# Fitting a nanobody to a site of loops and helices

How can one binder cover greasy side chains while satisfying the charges scattered among them? That is the problem posed by this site on a C_GCAxxG_C_C family protein from a Candidatus Bathyarchaeota archaeon. An N-terminal tail rich in leucine and methionine lies beside helices and loops that mix aromatic, acidic and basic residues.

Target sequence: MLLMLTDKTKGMLVNKALHYFNVEGWNCAESVYMAIFLDYYGMNVTPKTVSAYGGGIARTGSICGAVNVGVMAISQRFGRESVRQHPSHTQRPVLAFLKQIVSEFGAINCSQITKCQLSKLEGIREFRNGNVKENVCTPLLRKVVETFLYVVEE

Starting nanobody (VHH): QVQLQESGGGLVQAGGSLRLSCTASGRTSGILVMGWFRQAPGKDREFVAAILRSGSITDNAGSVKGRFTISRDNAKNTVYLQMNSLKPEDTAVYYCAARVLGGTSSGRSKSYWGQGTQVTVSS

Folding the sequences together gives this model.
């Protein structure tokens, strides 16, 4: 018999990430980081090391900060501790995770998912005026945390 | 390995209270979640409550909601189950459980169990 997380507990973790993002004002990377590393893994850390991952790495529109932290979180669970261990044990669940993100959102890059160039003032304005945070990024953060939990809890 | 030791069980009258403790020892740094299950005579073991390592997220079975509270003291590696308004139906052996991250190669988490502590609620 395994002690497993309930659907209620998984939902509470998702809501932690959304609260950090939508209420406390943390960026997408920081929000997912705290929900997983602080609230799920129980590590005594702050999101300082991932602060620059917002906006697809410093607003350059590269890999979504939430997706990046999802990969880090899977690596925390399955990552190798020695070069003698085969890296596929981590790469396979990461590939499954990324496949789920692409299936729902079409991409993993911030600029492609949001359709906003956050490196430019006009792109920032489009992001705010289009409610992209609420309509695109919030569902994306939910999917990242849910998919992470599916991959590591299964 | 992780070893779990329960304490605090006993006999109590209906309406009374008990507090169960479970102390983890060994390789405790990998514990993700701790919780309680119970098994009444002739029944399957059932979930009672769980708490994540951070302490910020808890869950309770519907049958004990509002009566049982799970908490933890990370400095002592101890989880508590405060049981209030006890009923004869709560009579069972209560088991502490912990879920631990598996090794990198296997990737599988493991669950560890205590030996159990008897709780008996008389009418």
């Amino acid at each position: 018999m395994l002690l497993m997380l309930t659907d209620k507990t998984k939902g509470m973790l998702v809501n932690k990430a959304l609260h950090y993002f939508n209420v406390e004002g943390w960026n997408c990377a920081e929000s997912v980081y705290m929900a997983i590393f602080l609230d799920y893994y129980g590590m005594n850390v702050t999101p300082k090391t991932v602060s620059a991952y917002g906006g697809g790495i410093a607003r350059t529109g590269s890999i979504c900060g939430a997706v990046n932290v999802g990969v880090m979180a899977i690596s925390q669970r399955f990552g190798r501790e020695s070069v003698r261990q085969h890296p596929s044990h981590t790469q396979r669940p990461v590939l499954a995770f990324l496949k789920q993100i692409v299936s729902e959102f079409g991409a993993i890059n911030c600029s492609q998912i949001t359709k906003c160039q956050l490196s430019k003032l006009e792109g920032i304005r489009e992001f705010r005026n289009g409610n992209v945070k609420e309509n695109v990024c919030t569902p994306l953060l939910r999917k990242v945390v849910e998919t992470f939990l599916y991959v590591v809890e299964e | 390995q992780v070893q779990l030791q329960e304490s605090g069980g006993g006999l109590v009258q209906a309406g009374g209270s008990l507090r169960l403790s479970c102390t983890a020892s060994g390789r405790t740094s990998g514990i993700l979640v701790m919780g309680w299950f119970r098994q009444a005579p002739g029944k399957d073991r059932e979930f009672v409550a769980a708490i994540l390592r951070s302490g910020s997220i808890t869950d309770n079975a519907g049958s004990v909601k509002g009566r049982f509270t799970i908490s933890r003291d990370n400095a002592k590696n101890t989880v508590y189950l405060q049981m209030n308004s006890l009923k004869p139906e709560d009579t069972a052996v209560y088991y502490c459980a912990a879920r631990v991250l598996g090794g990198t190669s296997s990737g599988r988490s493991k669950s560890y169990w205590g030996q159990g502590t008897q709780v008996t609620v008389s009418s």

All structures and effects described here are computed, with the modelled interface judged in place of any measurement. Residues are numbered sequentially along each chain, without an antibody numbering scheme. Each variant is built on the reference, the best design so far, and compared with it. Changes always refer to the binder.

## CDR2 and the helical face

The first variant combines I57F and R108Y. In CDR2, I57 rests against target T9, M12, L13 and K16, while R108 in CDR3 only grazes target R77. Predicted binding is weaker. Y108 makes a backbone hydrogen bond to R77, but F57 loses K16, and binder R53 leaves target G42. The ring may fit this helix less well than isoleucine, though either change could be responsible.

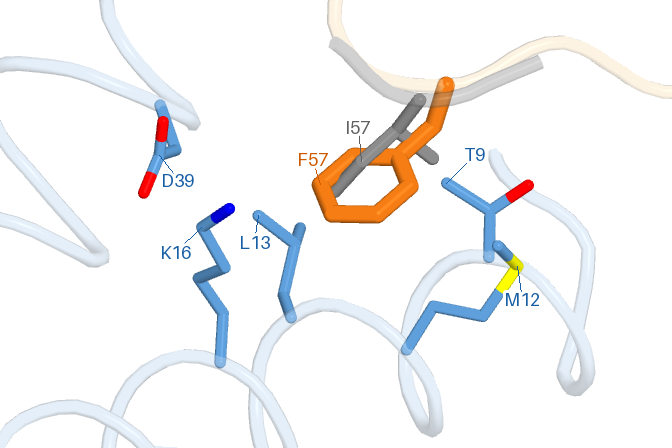
I57F beside target T9, M12, L13 and K16, with the old side chain in gray, the new one in orange and target residues in blue. Each close-up shows one of several predicted models, with close polar atoms joined by dashes; the text follows the consensus of the predictions, so the two can differ.

Next come L52F and S56D, both in CDR2. L52 sits among target L5, T9, L13 and Y40, and S56 hydrogen-bonds to target D39. Predicted affinity falls sharply, and the model cannot place the nanobody reliably. Plausibly the ring crowds a snug spot, or the new aspartate repels D39.

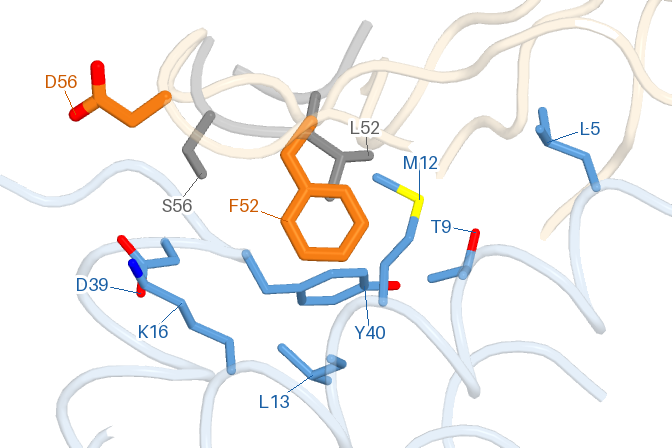
L52F and S56D with target L5, T9, L13, D39 and Y40.

I57Q puts a polar amide in place of the isoleucine on the target helix. It comes with G107W in CDR3, where the glycine backbone hydrogen-bonds to target R77. The variant is predicted to bind much more weakly, with no trustworthy binding mode. Lost hydrophobic contact and added bulk are both possible causes.

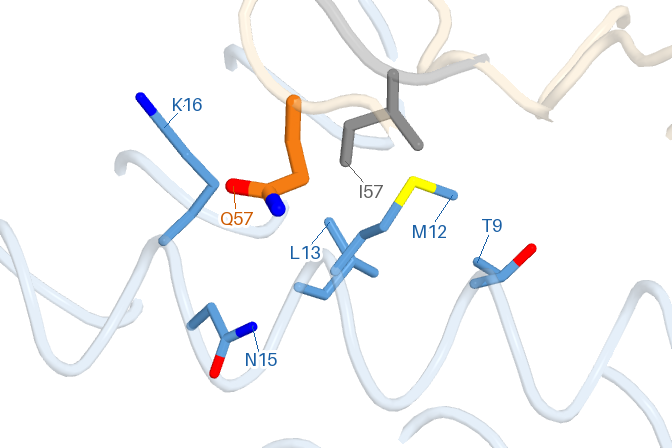
I57Q near target T9, M12, L13 and K16.

## CDR3, from tip to base

G107M alone alters that same glycine, with its backbone bond to target R77. Predicted binding is about the same, so the starting design remains the reference. M107 gives up the bond and lies against target F78 and H89, apparently an even trade. Position 107 can therefore accommodate at least a flexible side chain.

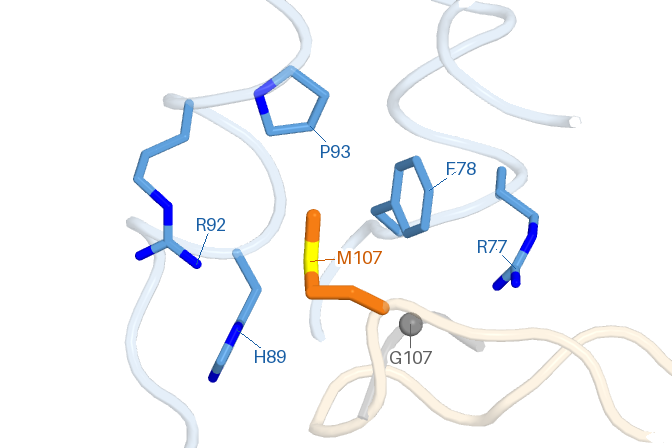
G107M with target R77, F78 and H89.

D59S and R99P each remove a charge. D59 in CDR2 hydrogen-bonds to target T6 and forms a salt bridge with K8. R99, at the base of CDR3, leans on target L3 and pairs with E153. The modelled interface deteriorates severely, leaving no dependable pose. Neither replacement can form a salt bridge, and proline may also distort the loop.

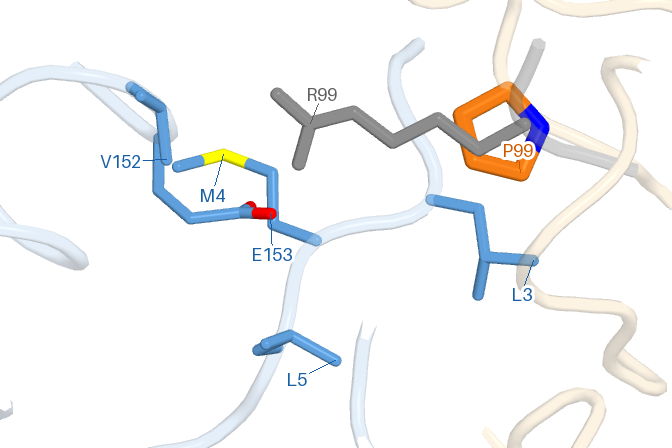
R99P, overlaid on the reference pose, near target L3 and E153.

R99G by itself removes the side chain that touches target L3 and E153. Predicted affinity again drops steeply, and the nanobody's position becomes uncertain. Here the loss belongs to one position. Arginine probably serves twice, with its aliphatic stem against the leucine and its charged tip at the glutamate, although glycine may also loosen the loop.

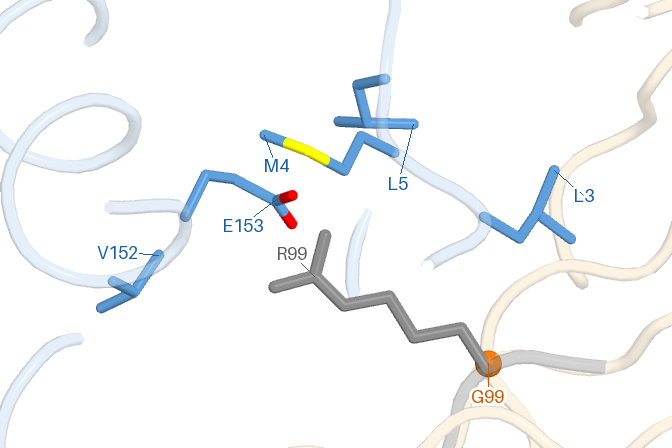
R99G, overlaid on the reference pose, near target L3 and E153.

## The N-terminal tail and its surroundings

V33L lengthens a CDR1 side chain that touches target L3. Predicted binding is stronger, and this variant becomes the reference. L33 keeps L3 and also reaches target M4 and L5, while binder L52 loses contact with target T9. The extra reach seems to cover more of the hydrophobic tail without requiring much more room.

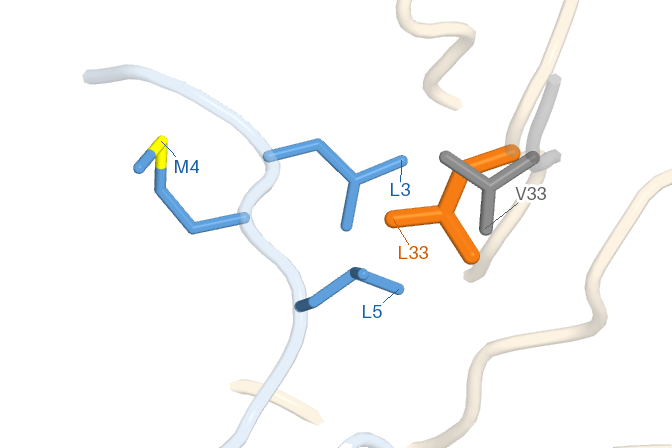
V33L beside target L3, M4 and L5.

L33M then alters the leucine spanning target L3, M4 and L5. Its partner is G102P in CDR3, where the glycine backbone hydrogen-bonds to target R77. The modelled interface improves, and both changes are carried forward. M33 touches the same tail residues, while P102 exchanges the hydrogen bond for packing against R77. Binder S105 now rests on target F78, and binder S106 on target H89. Proline may steady the loop, or methionine may follow the tail more closely; the pair does not separate these effects.

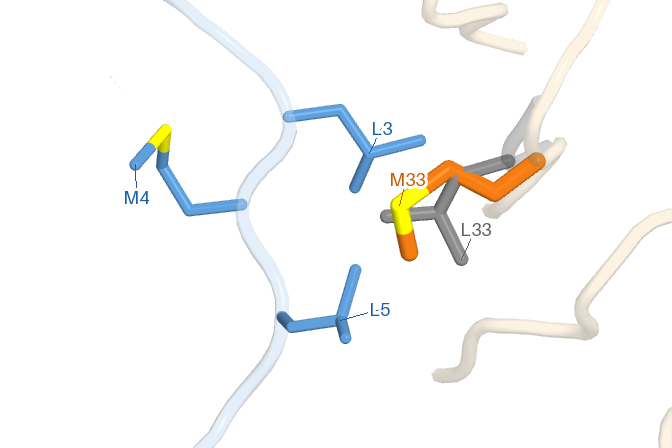
L33M beside target L3, M4 and L5.

I57P revisits the isoleucine on the target helix, together with S111V. S111, late in CDR3, touches target L2 and hydrogen-bonds to the backbone of L3. Predicted binding is far weaker, and no convincing complex emerges. Valine lacks the hydroxyl that probably makes this bond, and proline could bend CDR2 away from the helix.

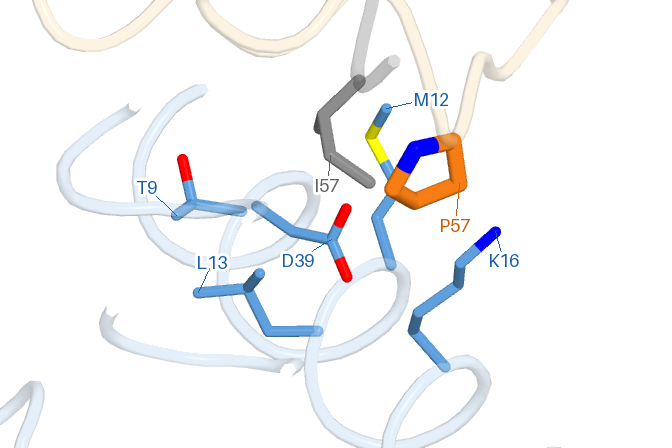
I57P near target T9, M12, L13 and K16.

## The CDR3 tip and contacts across the site

G103R and S105G both lie at the CDR3 tip. G103 has no persistent target contact, and S105 rests on target F78. Predicted affinity rises, making this the new reference. G105 forms a backbone hydrogen bond to target R77, while R103 merely brushes target E81. Glycine may let the backbone turn toward R77, and arginine may add some attraction to E81, but neither change is tested alone.

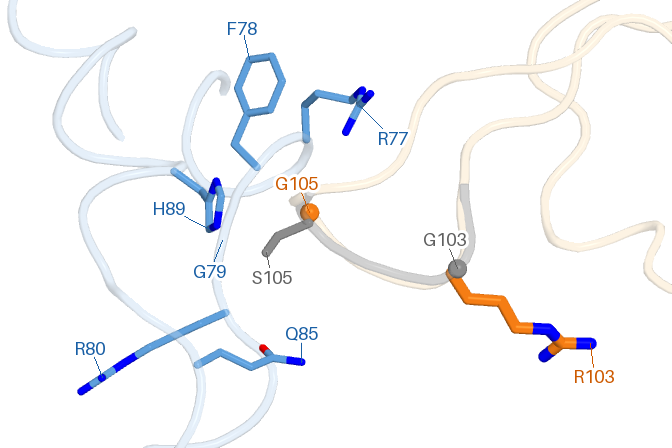
S105G and G103R near target R77, F78, Q85 and H89.

D59K reverses the charge of the residue that holds target T6 and K8. Alongside it, T104E replaces a CDR3 threonine that now only skims target R77, E81 and Q85. The variant is predicted to bind far more weakly, and its orientation is unresolved. Both changes risk bringing like charges together, K59 with target K8 and E104 with target E81.

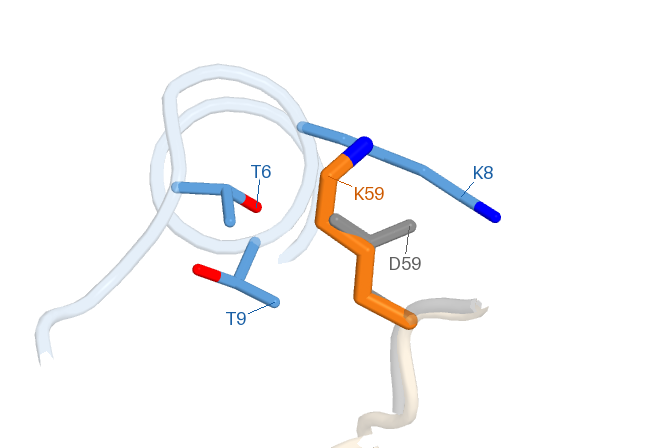
D59K, overlaid on the reference pose, near target T6, K8 and T9.

L101P and R103P add prolines on either side of P102. In the reference, L101 lies against target Y41, and R103 lightly touches target E81. The modelled interface deteriorates greatly. P101 moves to target R77, and P103 finds no steady partner. Binder G105 loses its bond to R77, S106 leaves target H89, and D59 stops packing on target T6. A run of prolines probably locks the loop in an unsuitable shape.

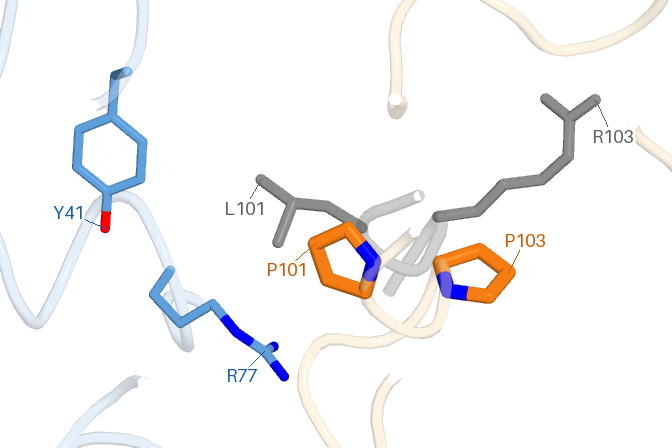
L101P and R103P with target Y41 and R77.

G35W and G105N give side chains to two glycines. G35, at the end of CDR1, scarcely reaches target L3, and G105 bonds to target R77. Predicted affinity falls. N105 trades that bond for one to the backbone of target F78 and lies against F78, Q85 and H89. W35 meets target L3, as do binder S111 and W113, but binder M33 loses target L3 and M4, and F37 loses target M1. The tryptophan may displace the tail, so new contacts come at the expense of established ones.

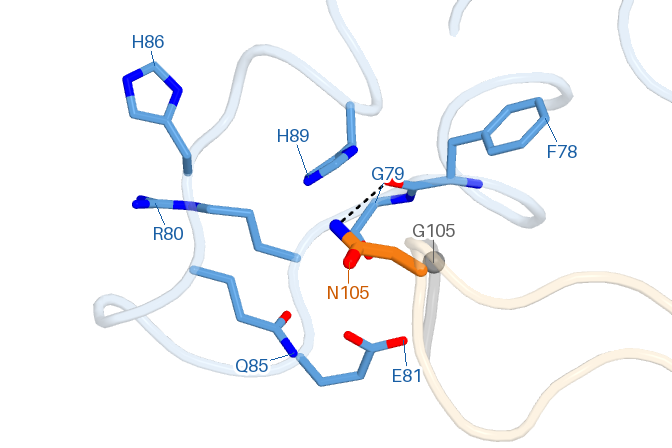
G105N near target F78, Q85 and H89.

M33W enlarges the residue on target L3, M4 and L5, while G105V replaces the glycine bonded to target R77. Predicted binding is much weaker. W33 keeps the tail contacts, and V105 shifts to target Q85 and H89. Binder A97 reaches target L3, and D59 bonds to target T9. However, binder L32, L52 and R53 lose target Y40, L13 and G42, respectively, and binder K65 approaches the like-charged target K8. The added bulk may tilt the whole nanobody.

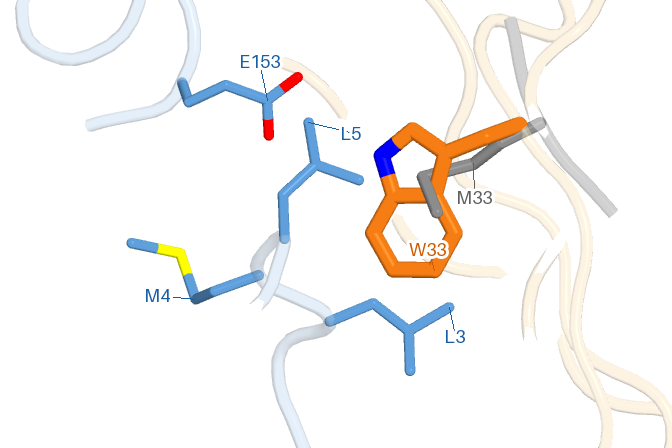
M33W beside target L3, M4 and L5.

## The polar border and the tyrosine patch

S56W replaces the CDR2 serine that hydrogen-bonds to target D39. Predicted affinity holds steady, and the reference stays. W56 only grazes target M12 and D39. The hydrogen bond appears dispensable, and the large ring seems to find little to cover.

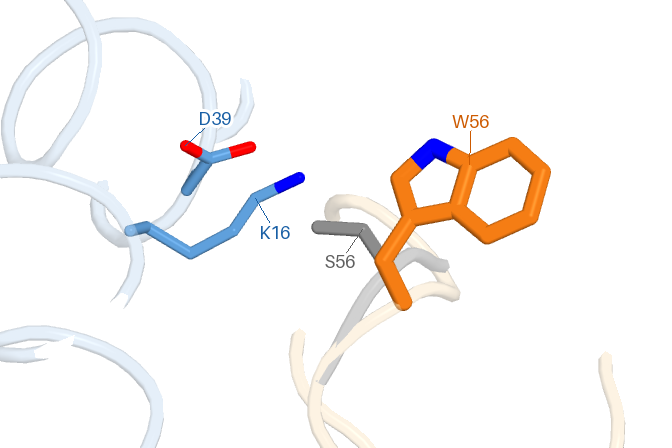
S56W with target K16 and D39.

D59A removes the carboxylate facing target T6 and K8, and S111M replaces the serine that touches target L2 and bonds to the L3 backbone. The modelled interface deteriorates drastically, without a credible pose. Both changes strip polar groups from contacts near the tail, so either could account for the loss.

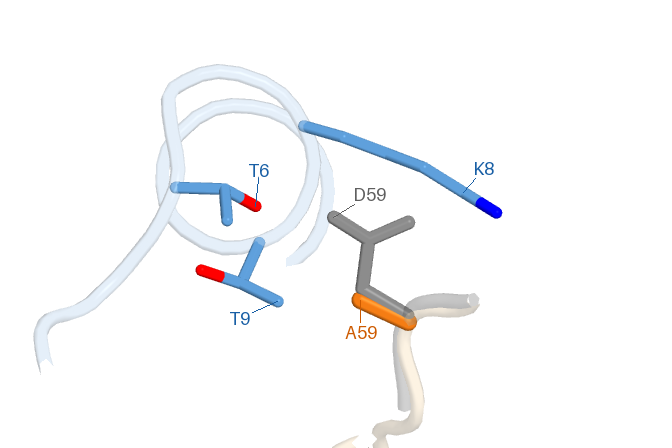
D59A, overlaid on the reference pose, near target T6, K8 and T9.

L101R and T104D add charges to CDR3, where L101 rests on target Y41 and T104 skims target R77, E81 and Q85. The variant is predicted to bind much more weakly. R101 hydrogen-bonds to target Y40 but presses against the positive R77, and D104 has no lasting contact. Binder A97 and R99 gain contacts with target L3, L52 exchanges target Y40 for T9, and D59 stops packing on target T6. Repulsion between the arginines is a likely contributor.

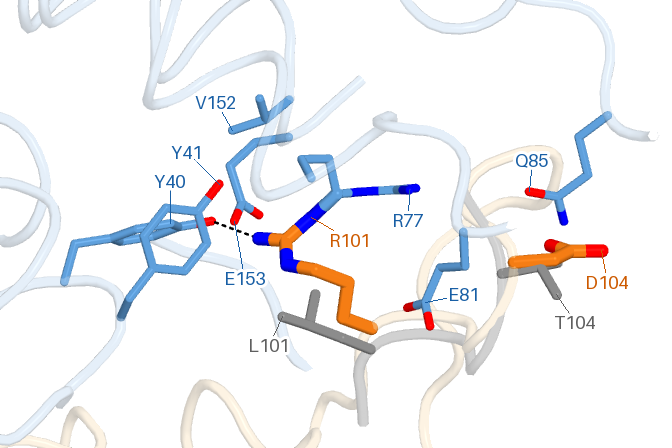
L101R and T104D near target Y40, Y41, R77 and E81.

A50P alters a residue at the start of CDR2 that hardly touches target L3. Predicted binding is essentially unchanged, and the change is not kept. P50 brushes target T6 and T9, while binder S56 loses its bond to target D39, again suggesting that this bond contributes little.

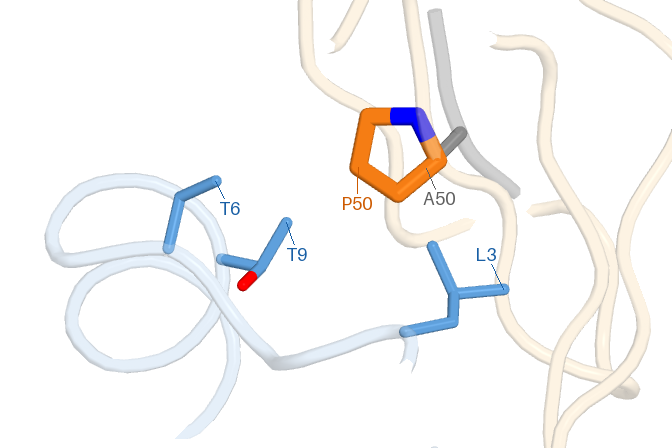
A50P near target L3, T6 and T9.

## The whole interface

The best design carries V33M, G102P, G103R and S105G. Its interface is modelled with confidence, and its predicted binding is far stronger than that of the starting nanobody.

Final sequence: QVQLQESGGGLVQAGGSLRLSCTASGRTSGILMMGWFRQAPGKDREFVAAILRSGSITDNAGSVKGRFTISRDNAKNTVYLQMNSLKPEDTAVYYCAARVLPRTGSGRSKSYWGQGTQVTVSS

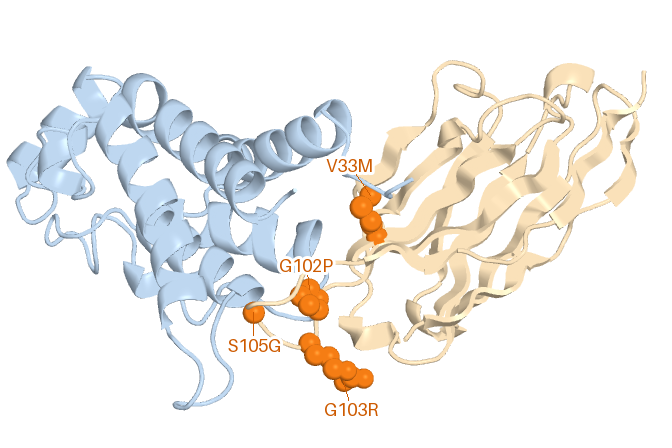
The final complex, with the target in pale blue, the binder in pale orange and side chains that differ from the start as orange spheres.

The predictions favor a binder that covers the target's tail with a medium-sized hydrophobic residue, leucine or methionine, at position 33, supported by framework F37 and W113. Aliphatic side chains at binder 52, 57 and 101 suit the surface formed by target M12, L13, Y40 and Y41.

They also favor keeping complementary charges. The clearest case is binder R99 against target E153. Binder D59 at target T6 and K8, and S111 at the tail backbone, look worth preserving too, though each is only changed alongside another residue. Near target R77, the preferred CDR3 combines P102, R103 and G105, with the glycine backbone supplying a hydrogen bond. Binder positions 50, 56 and 107 tolerate some variation without predicted gain.

The predictions argue against placing like charges beside target K8, D39 or R77, wedging tryptophan against the tail, or filling CDR3 with consecutive prolines. They favor added contact that leaves the existing hydrophobic fit and salt bridges in place.